# Mutating a minibinder against a Pseudomonas MqsA antitoxin

The target is a type II toxin-antitoxin system MqsA family antitoxin from Pseudomonas.

Target sequence: MKRQQCYSCGAPTGMLAFEQRSELIDYRHLQRHLHGLAGWECQECGEIEFDAASAERYAAAGDQLLEEYRQSVAADMKRIRRQLHLSQKEAVKLLSGGGHNAFSRYERGEVGVPQSLYVLMRLLDRHPQLMKDVLELSEPQRAPSDSSEQAAPQLGAAGG

Starting binder sequence: GKVLEEQLQINVHVEVYRSWGGLYRIDLMRGERVLKRRWRLIKDLRMIRDIIERFREEVEAAN

Predicted starting complex, target first:
Amino acid sequence: MKRQQCYSCGAPTGMLAFEQRSELIDYRHLQRHLHGLAGWECQECGEIEFDAASAERYAAAGDQLLEEYRQSVAADMKRIRRQLHLSQKEAVKLLSGGGHNAFSRYERGEVGVPQSLYVLMRLLDRHPQLMKDVLELSEPQRAPSDSSEQAAPQLGAAGG
Amino acid sequence: GKVLEEQLQINVHVEVYRSWGGLYRIDLMRGERVLKRRWRLIKDLRMIRDIIERFREEVEAAN
């Protein structure tokens, strides 16, 4: 095997060095451009090998995108809850279910927000009047005179 | 620690670590020692077995 072989397609001298490559990485709606990457690209099939420093930058950028996404969702959770005039405890009761601190953890970005909960939050952000329906579907929190019903079932900590 | 061509070929295996965004770290190992490390941006995962075999063959040819 020759040292410059492409490991993907087998071209014996296919790998050509580069030092100023740009890559776009994305996650969900987030993007990051990386510049100045170095490595080798196969001139036959286009497969890429990064040098160690570039690989570390690429991996770190990916981790940063994942964290940025988590924090953006956390910020949305807090913003929407406040716009609906709900405390964190009320949001657990009416929306998320789960443990007493579930909404606090979502808003700090400590845990991932289940997709169904996040979609519900975004729906209420676009149509806040639907909170009336949430209250009705969760059972009235006002005690109806003849009802022995408890608080309506919460959206459990149903993960996505 | 000695490097004999025959012992290197006999004791070598490949470990693959999947990073984010299609980036893979491919380590040529002897026991717990990393002999060579390559970082590949792999676009077609069906090629990973071929990549591993060619990487192993590179060590064999260097001997």

All structures and changes in binding described here are computed predictions, not laboratory observations.

## 1. L41W

The binder's strand residue L41 shares a backbone hydrogen bond with target I48 and rests against I48, F50 and Y58. How does tryptophan fare there?

The calculation disfavors it, so the starting design remains the baseline. No reliable bound structure emerges, but the indole may be too bulky for this hydrophobic spot.

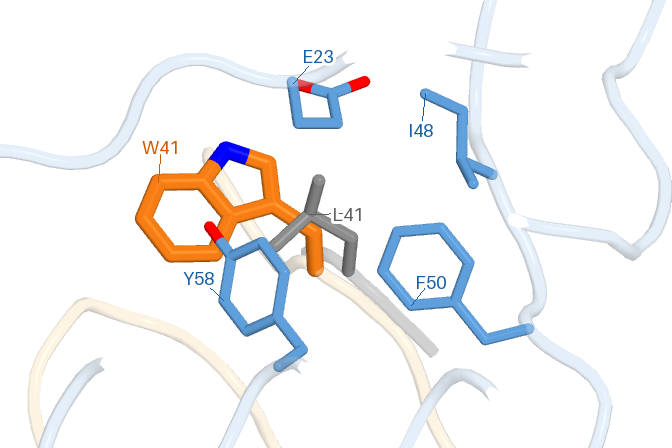
L41W overlaid on the baseline pose, with the old side chain gray, the new one orange and target E23, I48, F50 and Y58 blue. Throughout, dashed lines are the polar contacts of just the one model drawn; a bond that most other predictions lack is treated as absent in the text.

## 2. L41S

What if serine takes the same leucine's place against target I48, F50 and Y58?

This candidate is also disfavored, and its placement is uncertain. Small, polar serine probably leaves the hydrophobic patch uncovered.

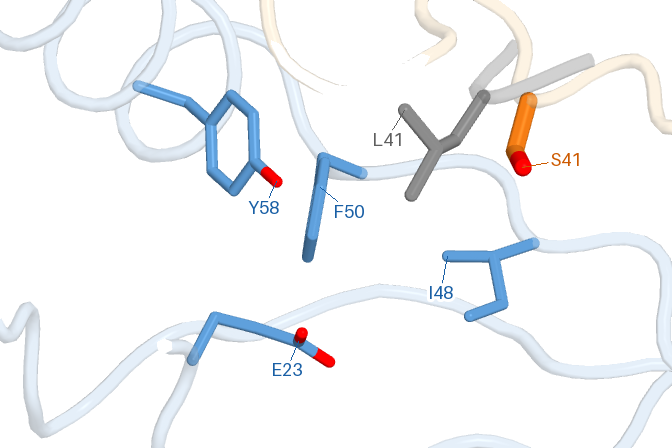
L41S beside target I48, F50 and Y58.

## 3. R54Y and E57F

On the binder's helix, R54 touches target Y7 and hydrogen-bonds to the backbone of Y7 and S8, while binder E57 has no lasting contact. What do aromatic replacements do?

The calculation is indifferent, and neither is kept. Y54 still touches target Y7 but forms neither bond, F57 finds no steady partner, and binder L41 loses contact with target Y58. The contacts do not explain why these losses are tolerated.

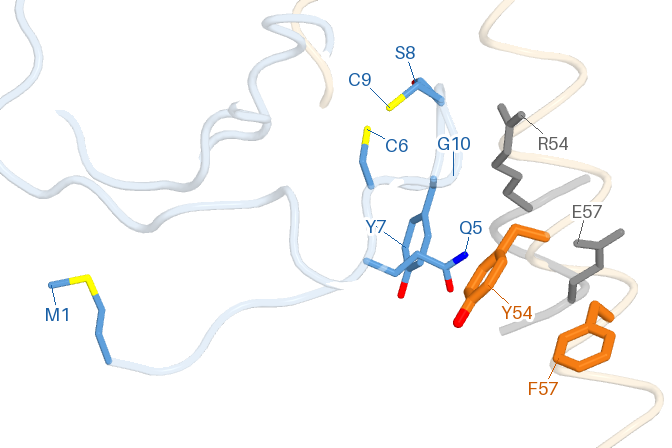
R54Y and E57F with the target loop from Q5 to G10.

## 4. I51V

The binder's helix residue I51 leans on target Y7. Does removing one carbon matter?

The prediction hardly moves, so I51 stays. V51 touches target Y7 and S8, and binder R40 gains a salt bridge to target E49. Either branched hydrophobic residue seems adequate.

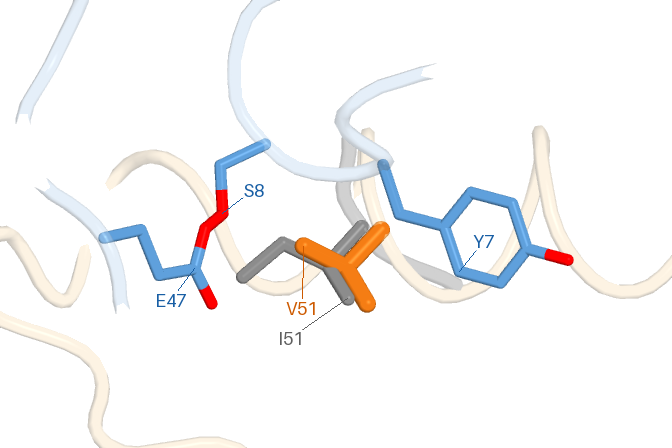
I51V near target Y7, S8 and E47.

## 5. I42V

In a binder loop, I42 only grazes target E47. What does valine change?

The candidate comes out about level and is set aside. V42 is equally peripheral, which may explain the result, although binder R40 gains a salt bridge to target E49 and binder K43 meets target G46.

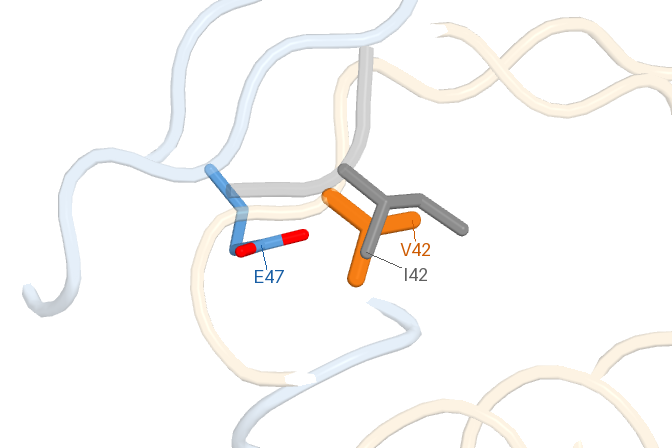
I42V beside target E47.

## 6. L23T and R40K

On the binder's strands, L23 lies against target F50, A55, Y58 and A59, while R40 hydrogen-bonds to target S8 and touches E49. How do threonine and lysine compare?

Together they are disfavored by the calculation, which gives no dependable pose. Threonine may cover less hydrophobic surface, and lysine offers fewer hydrogen-bonding options, but their effects cannot be separated.

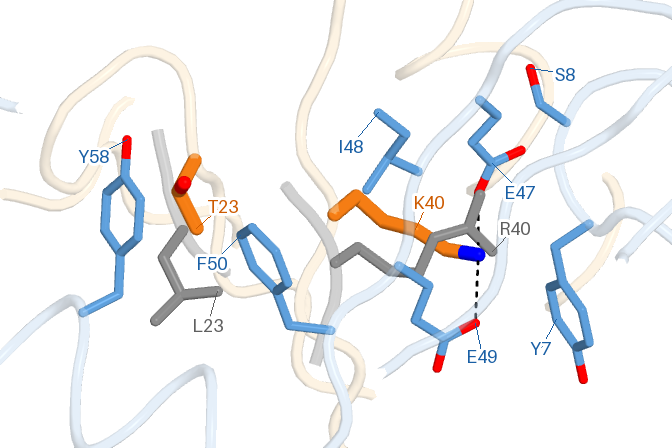
L23T and R40K with target S8, E49, F50 and Y58.

## 7. L41P

Binder L41 meets target I48 through both backbone and side chain. What follows from proline?

It is strongly disfavored, and the binder cannot be placed with confidence. Proline lacks an amide hydrogen and restricts the backbone, so it likely disrupts pairing with the target strand.

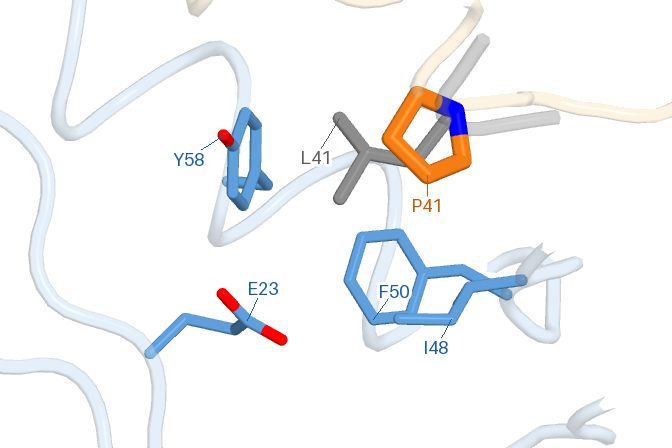
L41P overlaid on the baseline pose, near target I48, F50 and Y58.

## 8. L41F

How does phenylalanine suit the space that binder L41 occupies among target I48, F50 and Y58?

The calculation disfavors it and leaves the contacts unresolved. Since both larger and smaller residues lose to leucine, shape appears to matter as well as hydrophobicity.

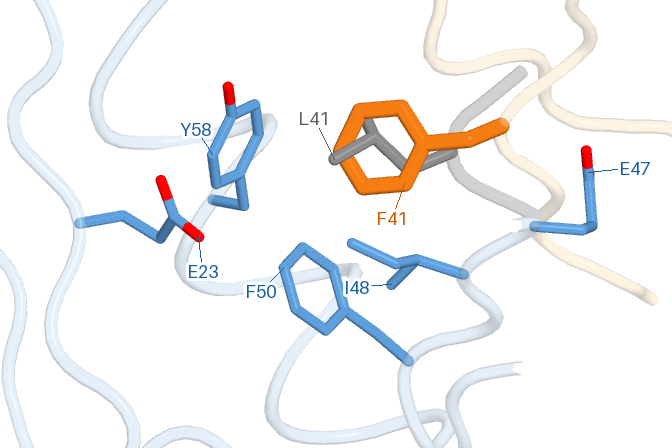
L41F beside target I48, F50 and Y58.

## 9. W39V and E57M

The binder's strand residue W39 pairs its backbone with target F50 and covers A55, while its helix residue E57 has no steady partner. What happens with valine and methionine?

The pair is heavily disfavored and yields no trustworthy complex. Losing the broad ring at the interface is the likelier cause, though this candidate does not isolate it.

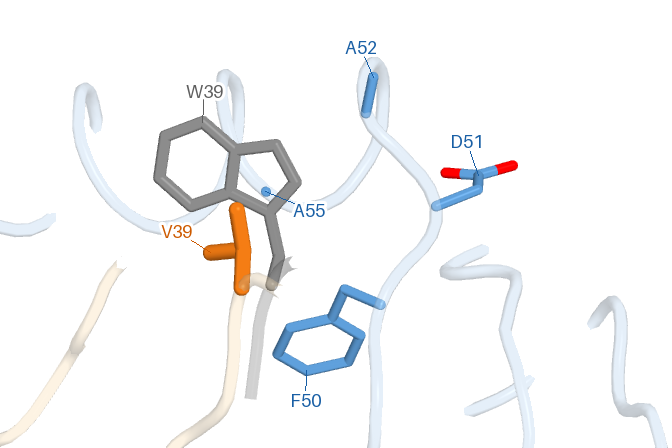
W39V overlaid on the baseline pose, near target F50, A52 and A55.

## 10. W20L

From the binder's second strand, W20 contacts target I25, Y27, G62 and L66. How does leucine perform?

It is favored by the calculation and enters the baseline. L20 retains those partners and adds target L65, suggesting that it fits more readily between the target's strand and helix. Binder R40 also trades its hydrogen bond to target S8 for contact with Y7.

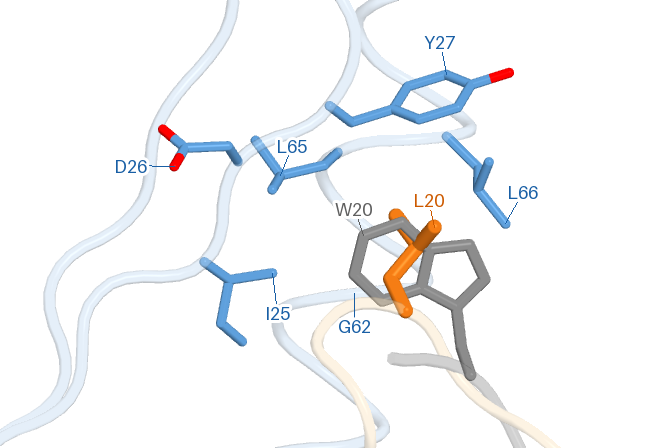
W20L among target I25, Y27, G62, L65 and L66.

## 11. E58S

The binder's helix residue E58 touches target Y7 and hydrogen-bonds to it. What is the effect of serine?

The mutation is neither favored nor disfavored, and E58 remains. S58 keeps the contact without the bond, while binder R54 reaches target C9. That hydrogen bond seems to contribute little here.

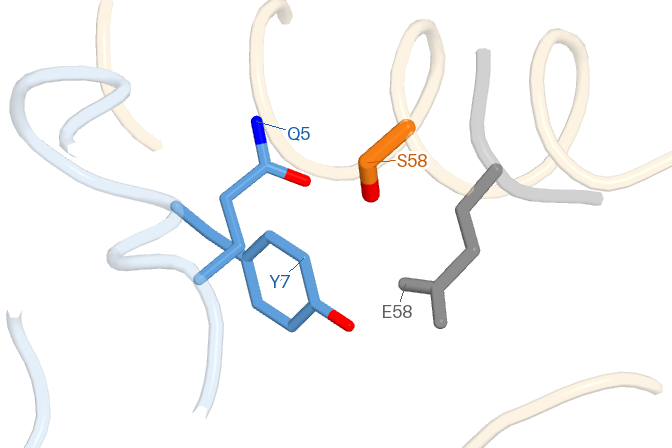
E58S near target Q5 and Y7.

## 12. W39M

In this baseline, binder W39 covers target A52 and A55 and pairs with the backbone of F50. How does methionine compare?

The calculation disfavors it. M39 preserves the backbone bond and the contact with target A55 but loses A52. Nearby binder residues give up contacts with target Y7, S8 and E49 while gaining contact with E47. A flexible chain may cover the alanines less well than a flat ring.

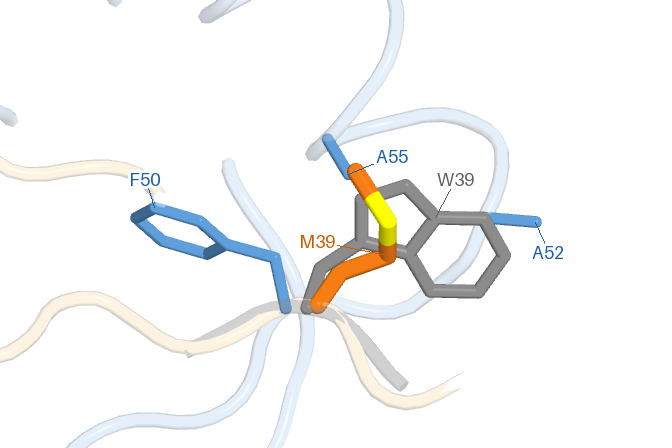
W39M beside target F50, A52 and A55.

## 13. R38L and D50N

The binder's strand residue R38 hydrogen-bonds to target Q4 and Y7, lies against Y7 and forms a salt bridge with E49. Its helix residue D50 just brushes target Y7. What do leucine and asparagine bring?

The pair is strongly favored, and both join the baseline. L38 rests on target Y7, and N50 hydrogen-bonds to the backbone of target S8. Binder K36 now bonds to target Y7, while binder R40 regains its bond to target S8 and forms a salt bridge with E47. Some packing on target A55, Y7 and S8 is lost. The rearranged polar network may outweigh the losses, but neither mutation can be credited alone.

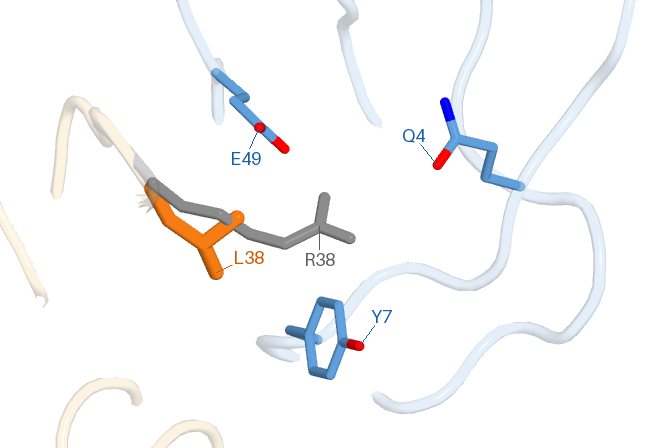
R38L with target Q4, Y7 and E49.

## 14. D44N and M47K

The binder's loop residue D44 skims target E47, and its helix residue M47 touches target S8 and E47. What comes of shifting both toward positive charge?

The calculation shows no clear preference, so the baseline stands. K47 forms a salt bridge with target E47, and N44 has no stable contact. Binder R54 adds target C9 and G10, while binder E58 stops packing against target Y7. The bridge may merely offset lost packing.

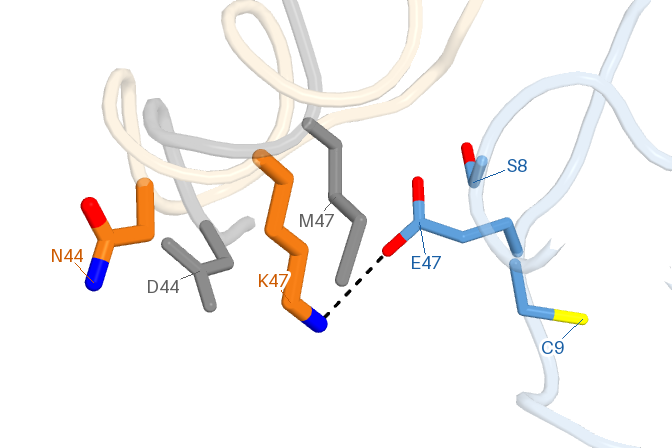
D44N and M47K near target S8, C9 and E47.

## 15. W39F and D44L

Binder W39 bonds to target F50 and covers A55, while binder D44 scarcely reaches target E47. How do phenylalanine and leucine fare?

The result is roughly a tie, and neither is carried forward. F39 holds the backbone bond and touches target A52 and A55, while L44 makes no persistent contact. A smaller aromatic ring appears able to stand in for tryptophan.

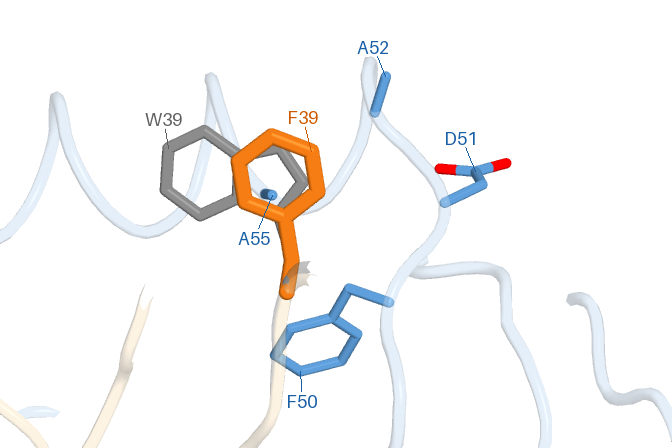
W39F beside target F50, A52 and A55.

## 16. W39L and R54H

Binder W39 engages target F50 and A55, and binder R54 touches target Y7 and bonds to its backbone. What happens with leucine and histidine?

This candidate is strongly disfavored by the calculation. L39 keeps the same partners, while H54 touches target Y7 without the bond. Candidate 3 tolerated losing that bond, so the missing ring at binder position 39 is a plausible cause, though histidine may contribute.

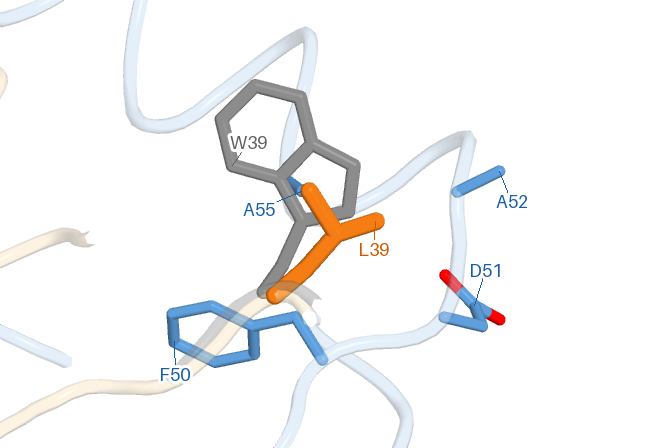
W39L beside target F50, A52 and A55.

## 17. S19Y and M47S

The binder's strand residue S19 hardly reaches target A59, and its helix residue M47 lies against target S8 and E47. What results from enlarging one and shrinking the other?

The calculation favors the pair, and both are kept. Y19 settles against target A59, S47 hydrogen-bonds to target E47, and binder R40 adds a salt bridge to target E49. Better helix coverage, the new polar contacts or both could be responsible.

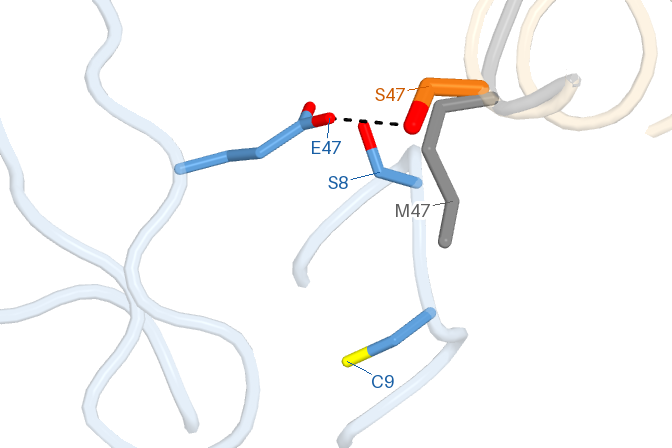
M47S near target S8, C9 and E47.

## What the predictions favor

The best design carries S19Y, W20L, R38L, M47S and D50N. It is strongly favored over the start, and its interface is predicted with confidence.

Final binder sequence: GKVLEEQLQINVHVEVYRYLGGLYRIDLMRGERVLKRLWRLIKDLRSIRNIIERFREEVEAAN

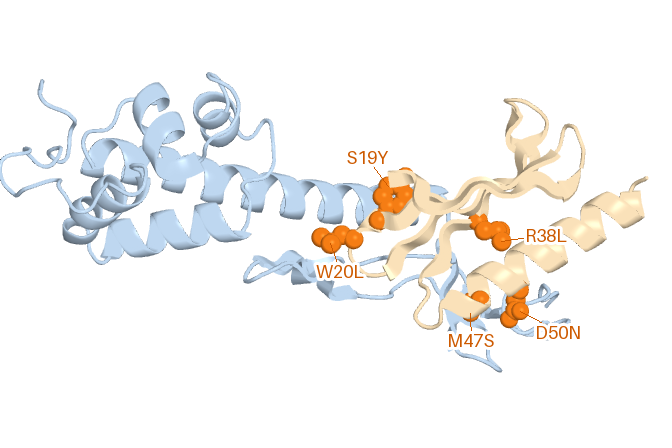
The final complex, with the target pale blue, the binder pale orange and side chains that differ from the start as orange spheres.

The predictions favor a binder strand whose positions 39 and 41 pair with the backbone of target F50 and I48, with leucine at 41 and apparently an aromatic ring at 39. Binder Y19, L20 and L23 cover the adjoining hydrophobic face, where leucine is preferred to tryptophan at 20.

Around target Y7 and S8, the favored design combines packing from binder L38, I51 and F55 with hydrogen bonds from binder K36, R40, N50 and R54. Binder R40 and S47 supply partners for the target's acidic strand. Several of these residues were tested only in pairs or not at all, so their individual worth is uncertain.

Binder positions 42, 44, 51 and 58 tolerate the mutations tried. The predictions argue against aromatic residues, serine and especially proline at 41, against nonaromatic replacements at 39, and against combining L23T with R40K.